Antibody variants against a periplasmic mercury ion-binding protein

The target is the periplasmic mercury ion-binding protein from Vibrionaceae.

Target sequence: MKRLALALFSVVFLNSVSAKEQVVELDIPTMTCPVCPLTIKAALKKVEGVSNVETSLDDKLARVTFDDEITDIASIEKSTAEAGYPSTAKQRNNNE

Starting antibody Fv, numbered sequentially along each chain: VH: QITLKESGPTLVKPTQTLTLTCTFSGFSLSTDDEGVSWIRQPPGKALEWLASILSDDKKLYNPSLKSRLTVTKDTSKNQVVLTMTNMDPVDTATYYCARLTGSGFDYWGQGTLVTVSS VL: DIQMTQSPSSLSTSVGDRVTITCRASQDTGSPVAWYQQKPGKAPKLLIYDNSNLQSGVASRFSGSGSGTDFTFTISSLQPEDVATYFCQQWDPYSSTFGQGTKLEIK

Predicted starting complex, target first:
Amino acid sequence: MKRLALALFSVVFLNSVSAKEQVVELDIPTMTCPVCPLTIKAALKKVEGVSNVETSLDDKLARVTFDDEITDIASIEKSTAEAGYPSTAKQRNNNE
Amino acid sequence: QITLKESGPTLVKPTQTLTLTCTFSGFSLSTDDEGVSWIRQPPGKALEWLASILSDDKKLYNPSLKSRLTVTKDTSKNQVVLTMTNMDPVDTATYYCARLTGSGFDYWGQGTLVTVSS
Amino acid sequence: DIQMTQSPSSLSTSVGDRVTITCRASQDTGSPVAWYQQKPGKAPKLLIYDNSNLQSGVASRFSGSGSGTDFTFTISSLQPEDVATYFCQQWDPYSSTFGQGTKLEIK
């Protein structure tokens, strides 16, 4: 009991100190032009709570780092859709 | 404040190589997800995109002119350089550099007229 | 390569009139269109990006619309300072292409 209580306290403390930042991968099948990433990055960086955006034209992906207390995946997907680039958030990989 | 300015020769002879420098301030190609583009306009004619260079050093060229164009950057000097080989009188135009963003070409230099004649 | 065909090539109308300029792409690239204003001896100025978005600091009488291959630029009420040449622009996979321009004058 006492050793388990100490472990639970340590885990709770580490979780409490962890950043609120989340990372989502967006699938963007219409990212087909050499400057499309510029439009997508500009749209995503305007979303309050987004701190980093990385794109891959070859993979048609955007990796978005955001504060989940300020914004959410739906707002992120909306921003790319309004820019003309409908996107779908990929789930965390769960098959490996 | 974002500014761009073109510099280089205003007169070249046919067959010579044109080298133009774009010097810019208010943004950086080392840390921003942006680019610099070269666009030209013959007197009284439409705008023609020539080349772009992005912060990740990706280079884009107008396919009809690609064999004659080279674009490079020096991020420590905030400069982009365009080289265009084998100049011809039909290449007489005002040459602009402009910032490339997701919004398009949002800031332009004043342009420099390059005349190609004997 | 795409081609961007602008209509009309020139237009003369009165202060307060609605102005409509169209741009047709030769094929649907999926890329958005931008619109530029250019006054004589000056560099182009970006007005509309992403088909319909107003650039910061641009008057609200300017607007854009369209999708696919057909794009429209509108001045809701023409002002004297709007005398200029207007260009559309789009990316394709290999290049950026401008329309040939529309010269706008006030009669």
């Amino acid at each position: 009991m006492k050793r388990l209580a100490l472990a639970l306290f340590s885990v709770v403390f580490l979780n409490s100190v962890s950043a609120k930042e989340q990372v989502v991968e967006l699938d963007i099948p219409t990212m087909t032009c050499p400057v499309c990433p510029l439009t997508i990055k500009a749209a995503l960086k305007k979303v309050e709570g987004v701190s980093n955006v990385e794109t891959s034209l070859d993979d048609k992906l955007a990796r978005v780092t955001f504060d989940d207390e300020i914004t959410d995946i739906a707002s992120i997907e909306k921003s790319t859709a309004e820019a003309g680039y409908p996107s779908t958030a990929k789930q965390r990989n769960n098959n490996e | 404040q974002i500014t761009l300015k073109e510099s280089g020769p205003t007169l070249v002879k046919p067959t010579q190589t044109l080298t133009l420098t774009c010097t810019f301030s208010g943004f950086s190609l080392s840390t921003d997800d942006e680019g610099v583009s070269w666009i030209r306009q013959p007197p009284g004619k439409a705008l023609e995109w020539l080349a772009s260079i992005l912060s990740d050093d990706k280079k884009l060229y107008n396919p009809s002119l690609k064999s004659r164009l080279t674009v490079t950057k020096d991020t420590s000097k905030n400069q982009v350089v365009l080289t265009m080989t084998n100049m011809d009188p039909v290449d007489t135009a005002t040459y602009y550099c402009a910032r490339l963003t997701g919004s398009g070409f949002d800031y332009w230099g004043q342009g420099t007229l390059v005349t190609v004649s004997s | 390569d795409i081609q961007m065909t602008q209509s009309p090539s020139s237009l003369s109308t009165s202060v307060g009139d609605r102005v409509t300029i169209t741009c047709r792409a030769s094929q649907d690239t999926g890329s958005p269109v931008a619109w530029y204003q250019q006054k004589p001896g000056k560099a182009p100025k970006l007005l509309i990006y992403d088909n319909s978005n107003l650039q910061s600091g641009v008057a609200s009488r300017f607007s854009g619309s369209g999708s696919g291959t057909d794009f429209t630029f509108t001045i809701s009420s023409l002002q004297p300072e709007d005398v200029a040449t207007y260009f559309c622009q789009q990316w394709d996979p290999y290049s950026s292409t401008f329309g040939q321009g529309t010269k706008l004058e006030i009669k």

All structures and binding outcomes here are predictions from a modelled interface, not measurements.

What does heavy E34V do, given that this CDR-H1 glutamate only grazes target L38? The change is predicted to be helpful, and the mutant becomes the incumbent, the design on which further changes are made. Valine also just grazes L38, and a backbone hydrogen bond from heavy G102 to target T39 disappears, so the contacts do not explain the gain. Removing a charge beside a hydrophobic target residue may be what helps.

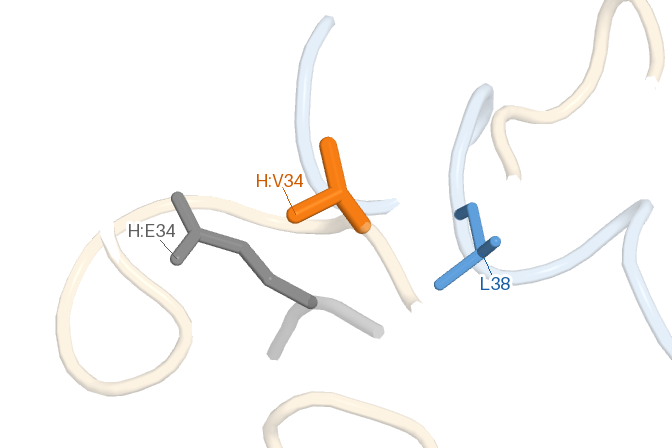
Heavy E34V is shown with target L38, the old side chain in gray, the new one in orange and the target residue in blue. Here and below, any dashes link polar atoms that lie close in one sampled model; the text counts only contacts that most of the models share.

Heavy T101, in CDR-H3, lightly brushes target V35 and L38, so how does heavy T101F fare? The modelled interaction gets weaker, and the incumbent stays. Phenylalanine finds no consistent contact with the target, although light Y94 now rests against target D58. The ring probably adds bulk to the loop without reaching a surface it can cover.

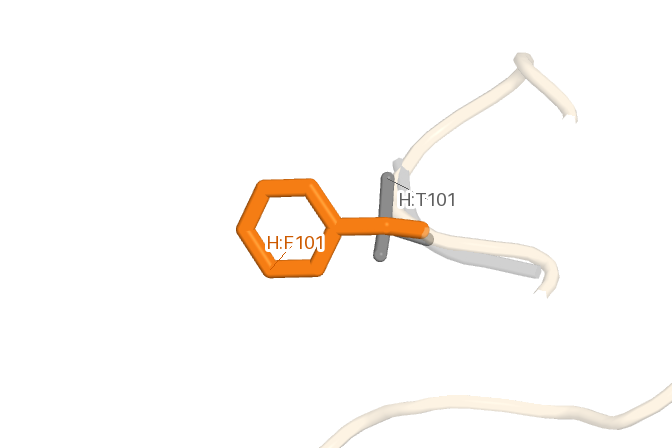
The close-up shows heavy T101F, with the old binder overlaid on the new pose.

What happens when heavy D56N turns a CDR-H2 aspartate, salt-bridged to target K41, into an amide? Predicted affinity decreases sharply, so the aspartate is kept. The model cannot place this mutant reliably, leaving no new contacts to read. Asparagine is nearly the same size but neutral, which suggests that the charge matters in this design.

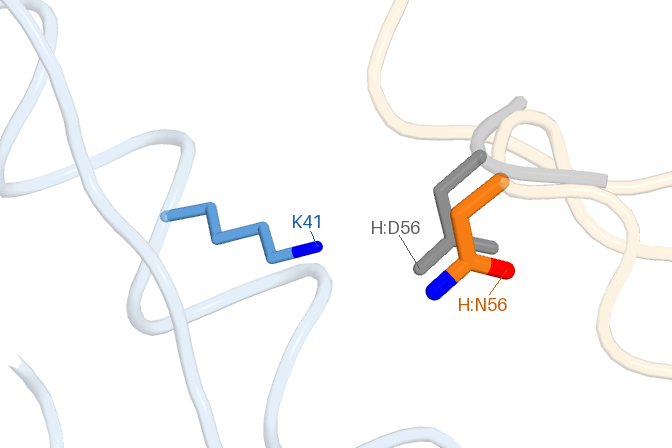
Heavy D56N is shown with target K41.

Heavy L60, also in CDR-H2, lies against target P34, so what follows from heavy L60G? The change is predicted to be severely damaging and is dropped. No dependable binding arrangement emerges. Glycine has no side chain to cover the nonpolar proline ring, and it may also loosen the antibody's backbone.

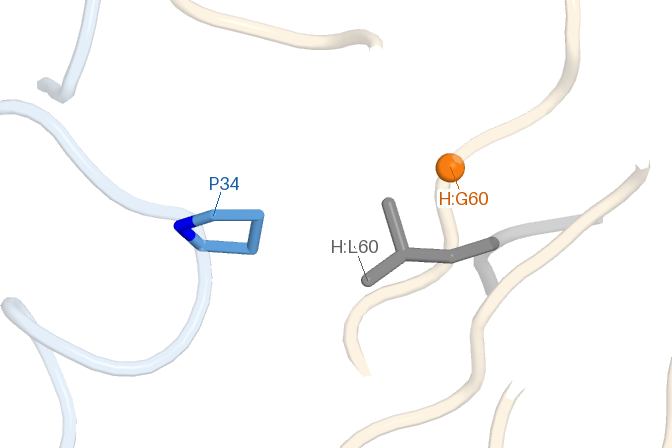
Heavy L60G is shown with target P34.

How does light Y94F compare, removing the hydroxyl from a CDR-L3 tyrosine that skims target P34 and D58? It is predicted to be harmless but no better, so tyrosine stays. Phenylalanine keeps a faint touch on P34 and loses the one on D58. The hydroxyl seems to contribute little in the current incumbent.

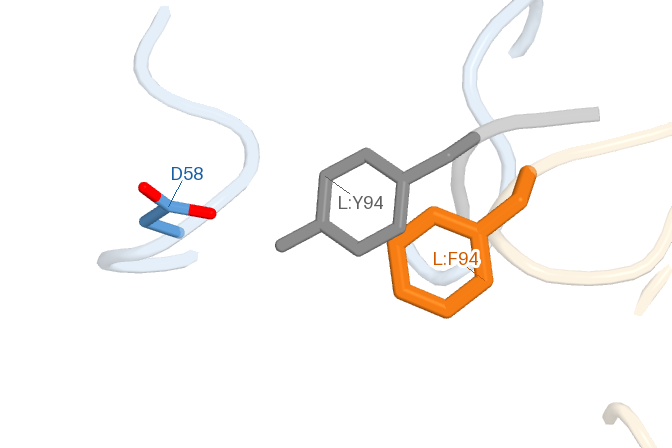
Light Y94F is shown with target D58.

What comes of heavy L100F, where the CDR-H3 leucine presses on target V35? By the model, this mutant is far less likely to bind, and the incumbent holds. Its position on the target is too uncertain to interpret. Both side chains are hydrophobic, so the likely problem is shape, with a large, rigid ring failing to fit where leucine does.

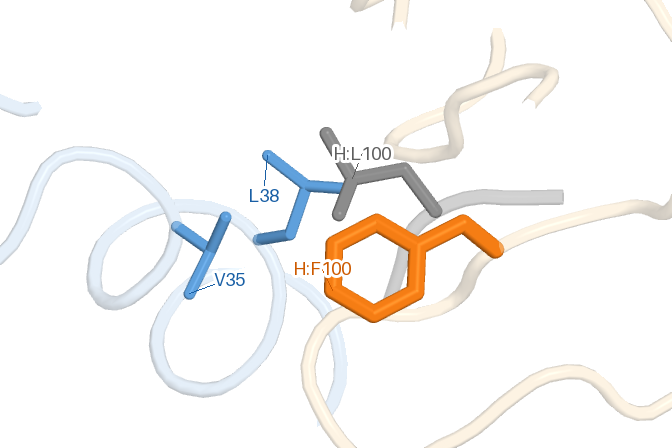
Heavy L100F is shown with target V35 and L38.

Heavy D33, in CDR-H1, contacts target L38, K41 and K45 and forms a salt bridge with K45, so what does heavy D33P bring? Predicted affinity increases, and heavy E34V+D33P becomes the incumbent. Proline leaves the lysines and settles against target L38 and T39. Elsewhere, light W91 gains contact with target C33, and light Y94 meets target D58 and hydrogen-bonds to it. Proline may stiffen the loop in a shape that seats both chains better, outweighing the lost salt bridge.

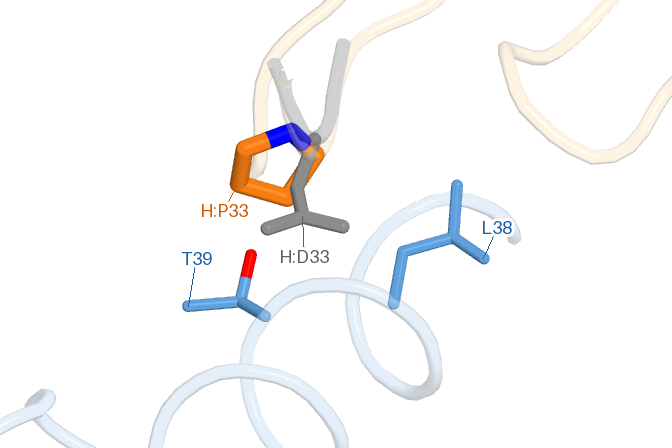
Heavy D33P is shown with target L38 and T39, the old binder overlaid on the new pose.

With that proline resting on target L38 and T39, what is the effect of heavy P33T? The modelled interaction gets much weaker, so proline remains. Threonine contacts target K41 and K45, and the antibody shifts. Heavy D56 regains its salt bridge to K41 and light W91 meets target V35, but heavy L54 comes away from target P34, heavy D56 from target L38, and light P32 from target T32. Aspartate and threonine both lean toward the lysines, which suggests that proline holds a more favorable seating.

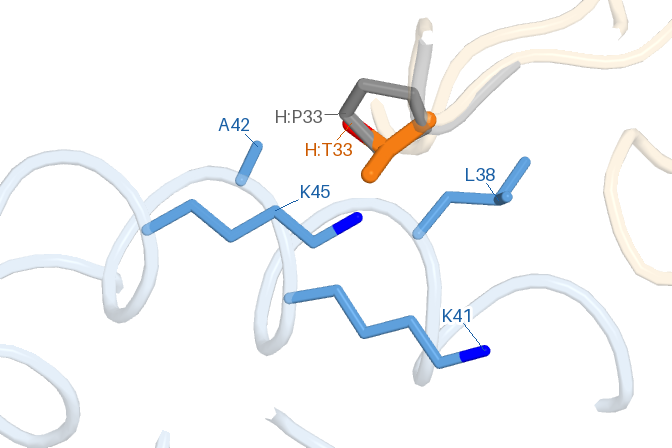
Heavy P33T is shown with target L38, K41, A42 and K45, the old binder overlaid on the new pose.

How does heavy G102D fare, adding a side chain where a CDR-H3 glycine makes only glancing contact with target C33, V35 and Y85? It is predicted to be advantageous, making heavy E34V+D33P+G102D the incumbent. Aspartate fits against target V35, C36, T39 and Y85 and hydrogen-bonds to T39 and Y85, while light P32 loses contact with target T32. The gain probably comes from filling open space with a carboxylate, a good acceptor for threonine and tyrosine hydroxyls.

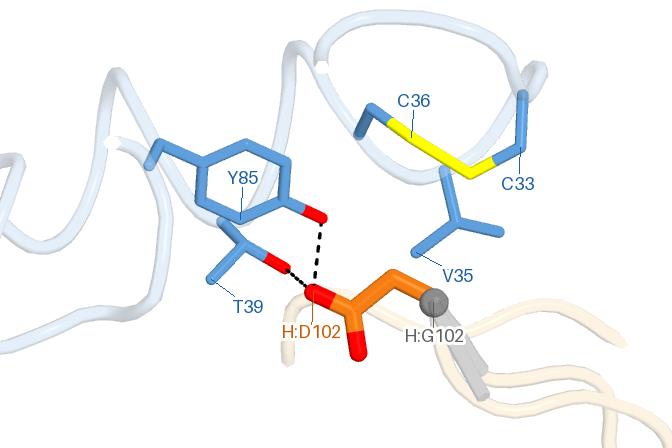
Heavy G102D is shown with target C33, V35, C36, T39 and Y85.

What if heavy L60I swaps the leucine on target P34 for its isomer? Predicted affinity is about the same, and leucine is retained. Isoleucine covers P34 too. Set beside the glycine mutant, this suggests that the position needs nonpolar bulk but is not particular about branching.

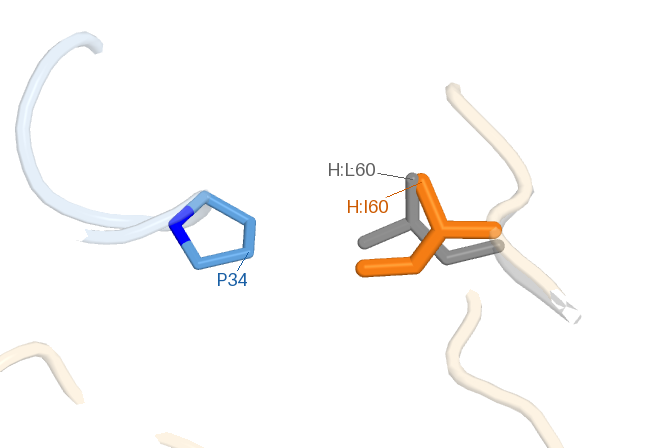
Heavy L60I is shown with target P34.

Light S31, in CDR-L1, hydrogen-bonds to the backbone of target T32, so what does light S31T do? The change is predicted to be tolerated, without displacing the incumbent. Threonine lies against T32 instead of making the hydrogen bond. One modest interaction appears to substitute for another.

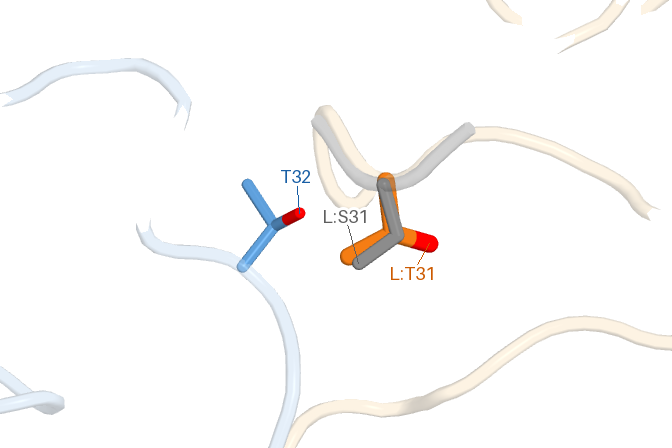
Light S31T is shown with target T32.

What results from heavy G35L, at a CDR-H1 glycine that scarcely reaches target V35? The change is predicted to be harmful and is set aside. Leucine does contact target P34 and V35, but heavy D102 loses its packing against target V35 and C36, and light W91 parts from target C33. The added side chain probably acts as a wedge, making its own contacts at its neighbors' expense.

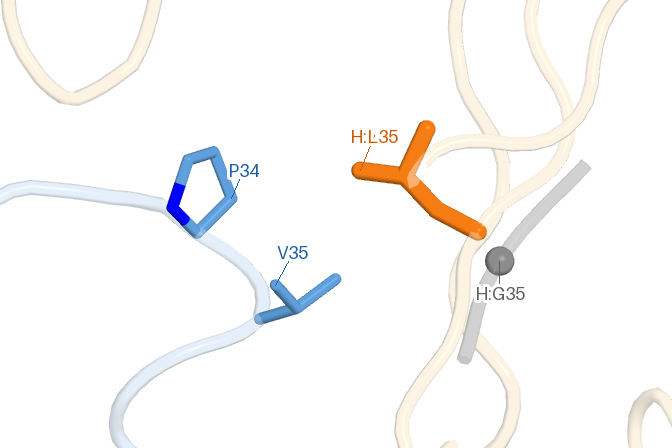
Heavy G35L is shown with target P34 and V35.

Light W91, in CDR-L3, covers target C33 and P34, so how does light W91I compare? By the model, the mutant is less likely to bind, and tryptophan stays. Isoleucine touches the same residues, while heavy L100 picks up target P34 and light P93 picks up target T32. However, heavy D102 no longer packs against target C36 and Y85. The broad indole ring may help hold the target at an angle that suits the heavy chain.

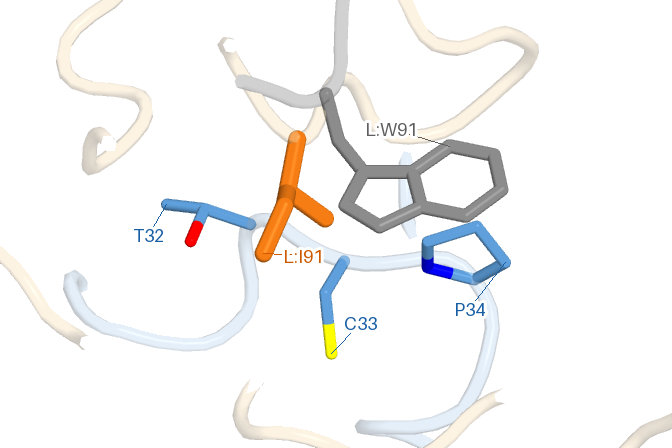
Light W91I is shown with target T32, C33 and P34.

What happens with heavy L54Q, where the CDR-H2 leucine sits against target P34 and L38? Predicted affinity decreases steeply, and the incumbent is unchanged. The model yields no trustworthy placement for the mutant. A polar amide is probably costly to bury against proline and leucine side chains, which offer it no hydrogen bonds.

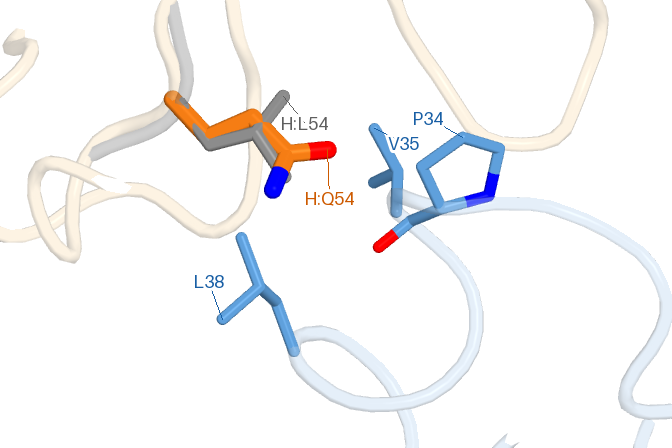
Heavy L54Q is shown with target P34, V35 and L38.

Light P93, in CDR-L3, leans on target L57, so what is the effect of light P93A? The modelled interaction is about as strong as before, and proline is kept. Alanine makes only faint contact with target T32, C33, P34 and L57. Neither the ring nor its closer fit to L57 seems essential here.

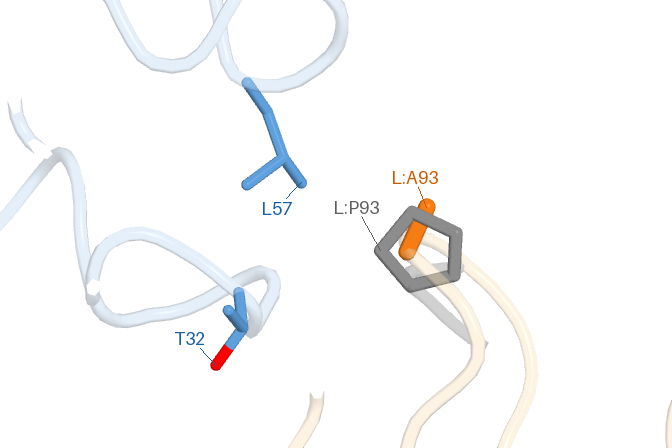
Light P93A is shown with target T32 and L57.

The best design overall is heavy E34V+D33P+G102D, with the light chain unchanged. It is predicted to bind far better than the starting antibody, and its interface is modelled with confidence.

Final sequence: VH: QITLKESGPTLVKPTQTLTLTCTFSGFSLSTDPVGVSWIRQPPGKALEWLASILSDDKKLYNPSLKSRLTVTKDTSKNQVVLTMTNMDPVDTATYYCARLTDSGFDYWGQGTLVTVSS VL: DIQMTQSPSSLSTSVGDRVTITCRASQDTGSPVAWYQQKPGKAPKLLIYDNSNLQSGVASRFSGSGSGTDFTFTISSLQPEDVATYFCQQWDPYSSTFGQGTKLEIK

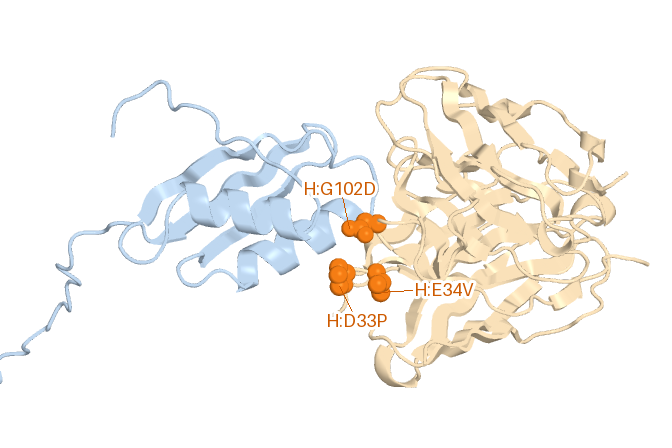
The whole final complex is shown with the target in pale blue, the binder in pale orange and the side chains that differ from the start as orange spheres.

The predictions favor a binder that covers the target's nonpolar P34, V35 and L38 with well-fitted hydrophobic side chains: leucine at heavy 54 and 100, leucine or isoleucine at heavy 60, and tryptophan at light 91. Around these, they favor proline at heavy 33 against target L38 and T39, valine over glutamate at heavy 34, and aspartate at heavy 102 to hydrogen-bond with target T39 and Y85. Aspartate is also preferred at heavy 56, although that comparison comes from a design where it pairs with target K41, and in the final one it rests on target L38.

Light 31, 93 and 94 each tolerate a modest change in the model, though light Y94F is tested only before the tyrosine's hydrogen bond to target D58 appears. The predictions argue against extra bulk at heavy 35, 100 or 101, a polar amide at heavy 54, threonine at heavy 33, glycine at heavy 60 and isoleucine at light 91. They favor added contact when it leaves the main neighboring contacts seated.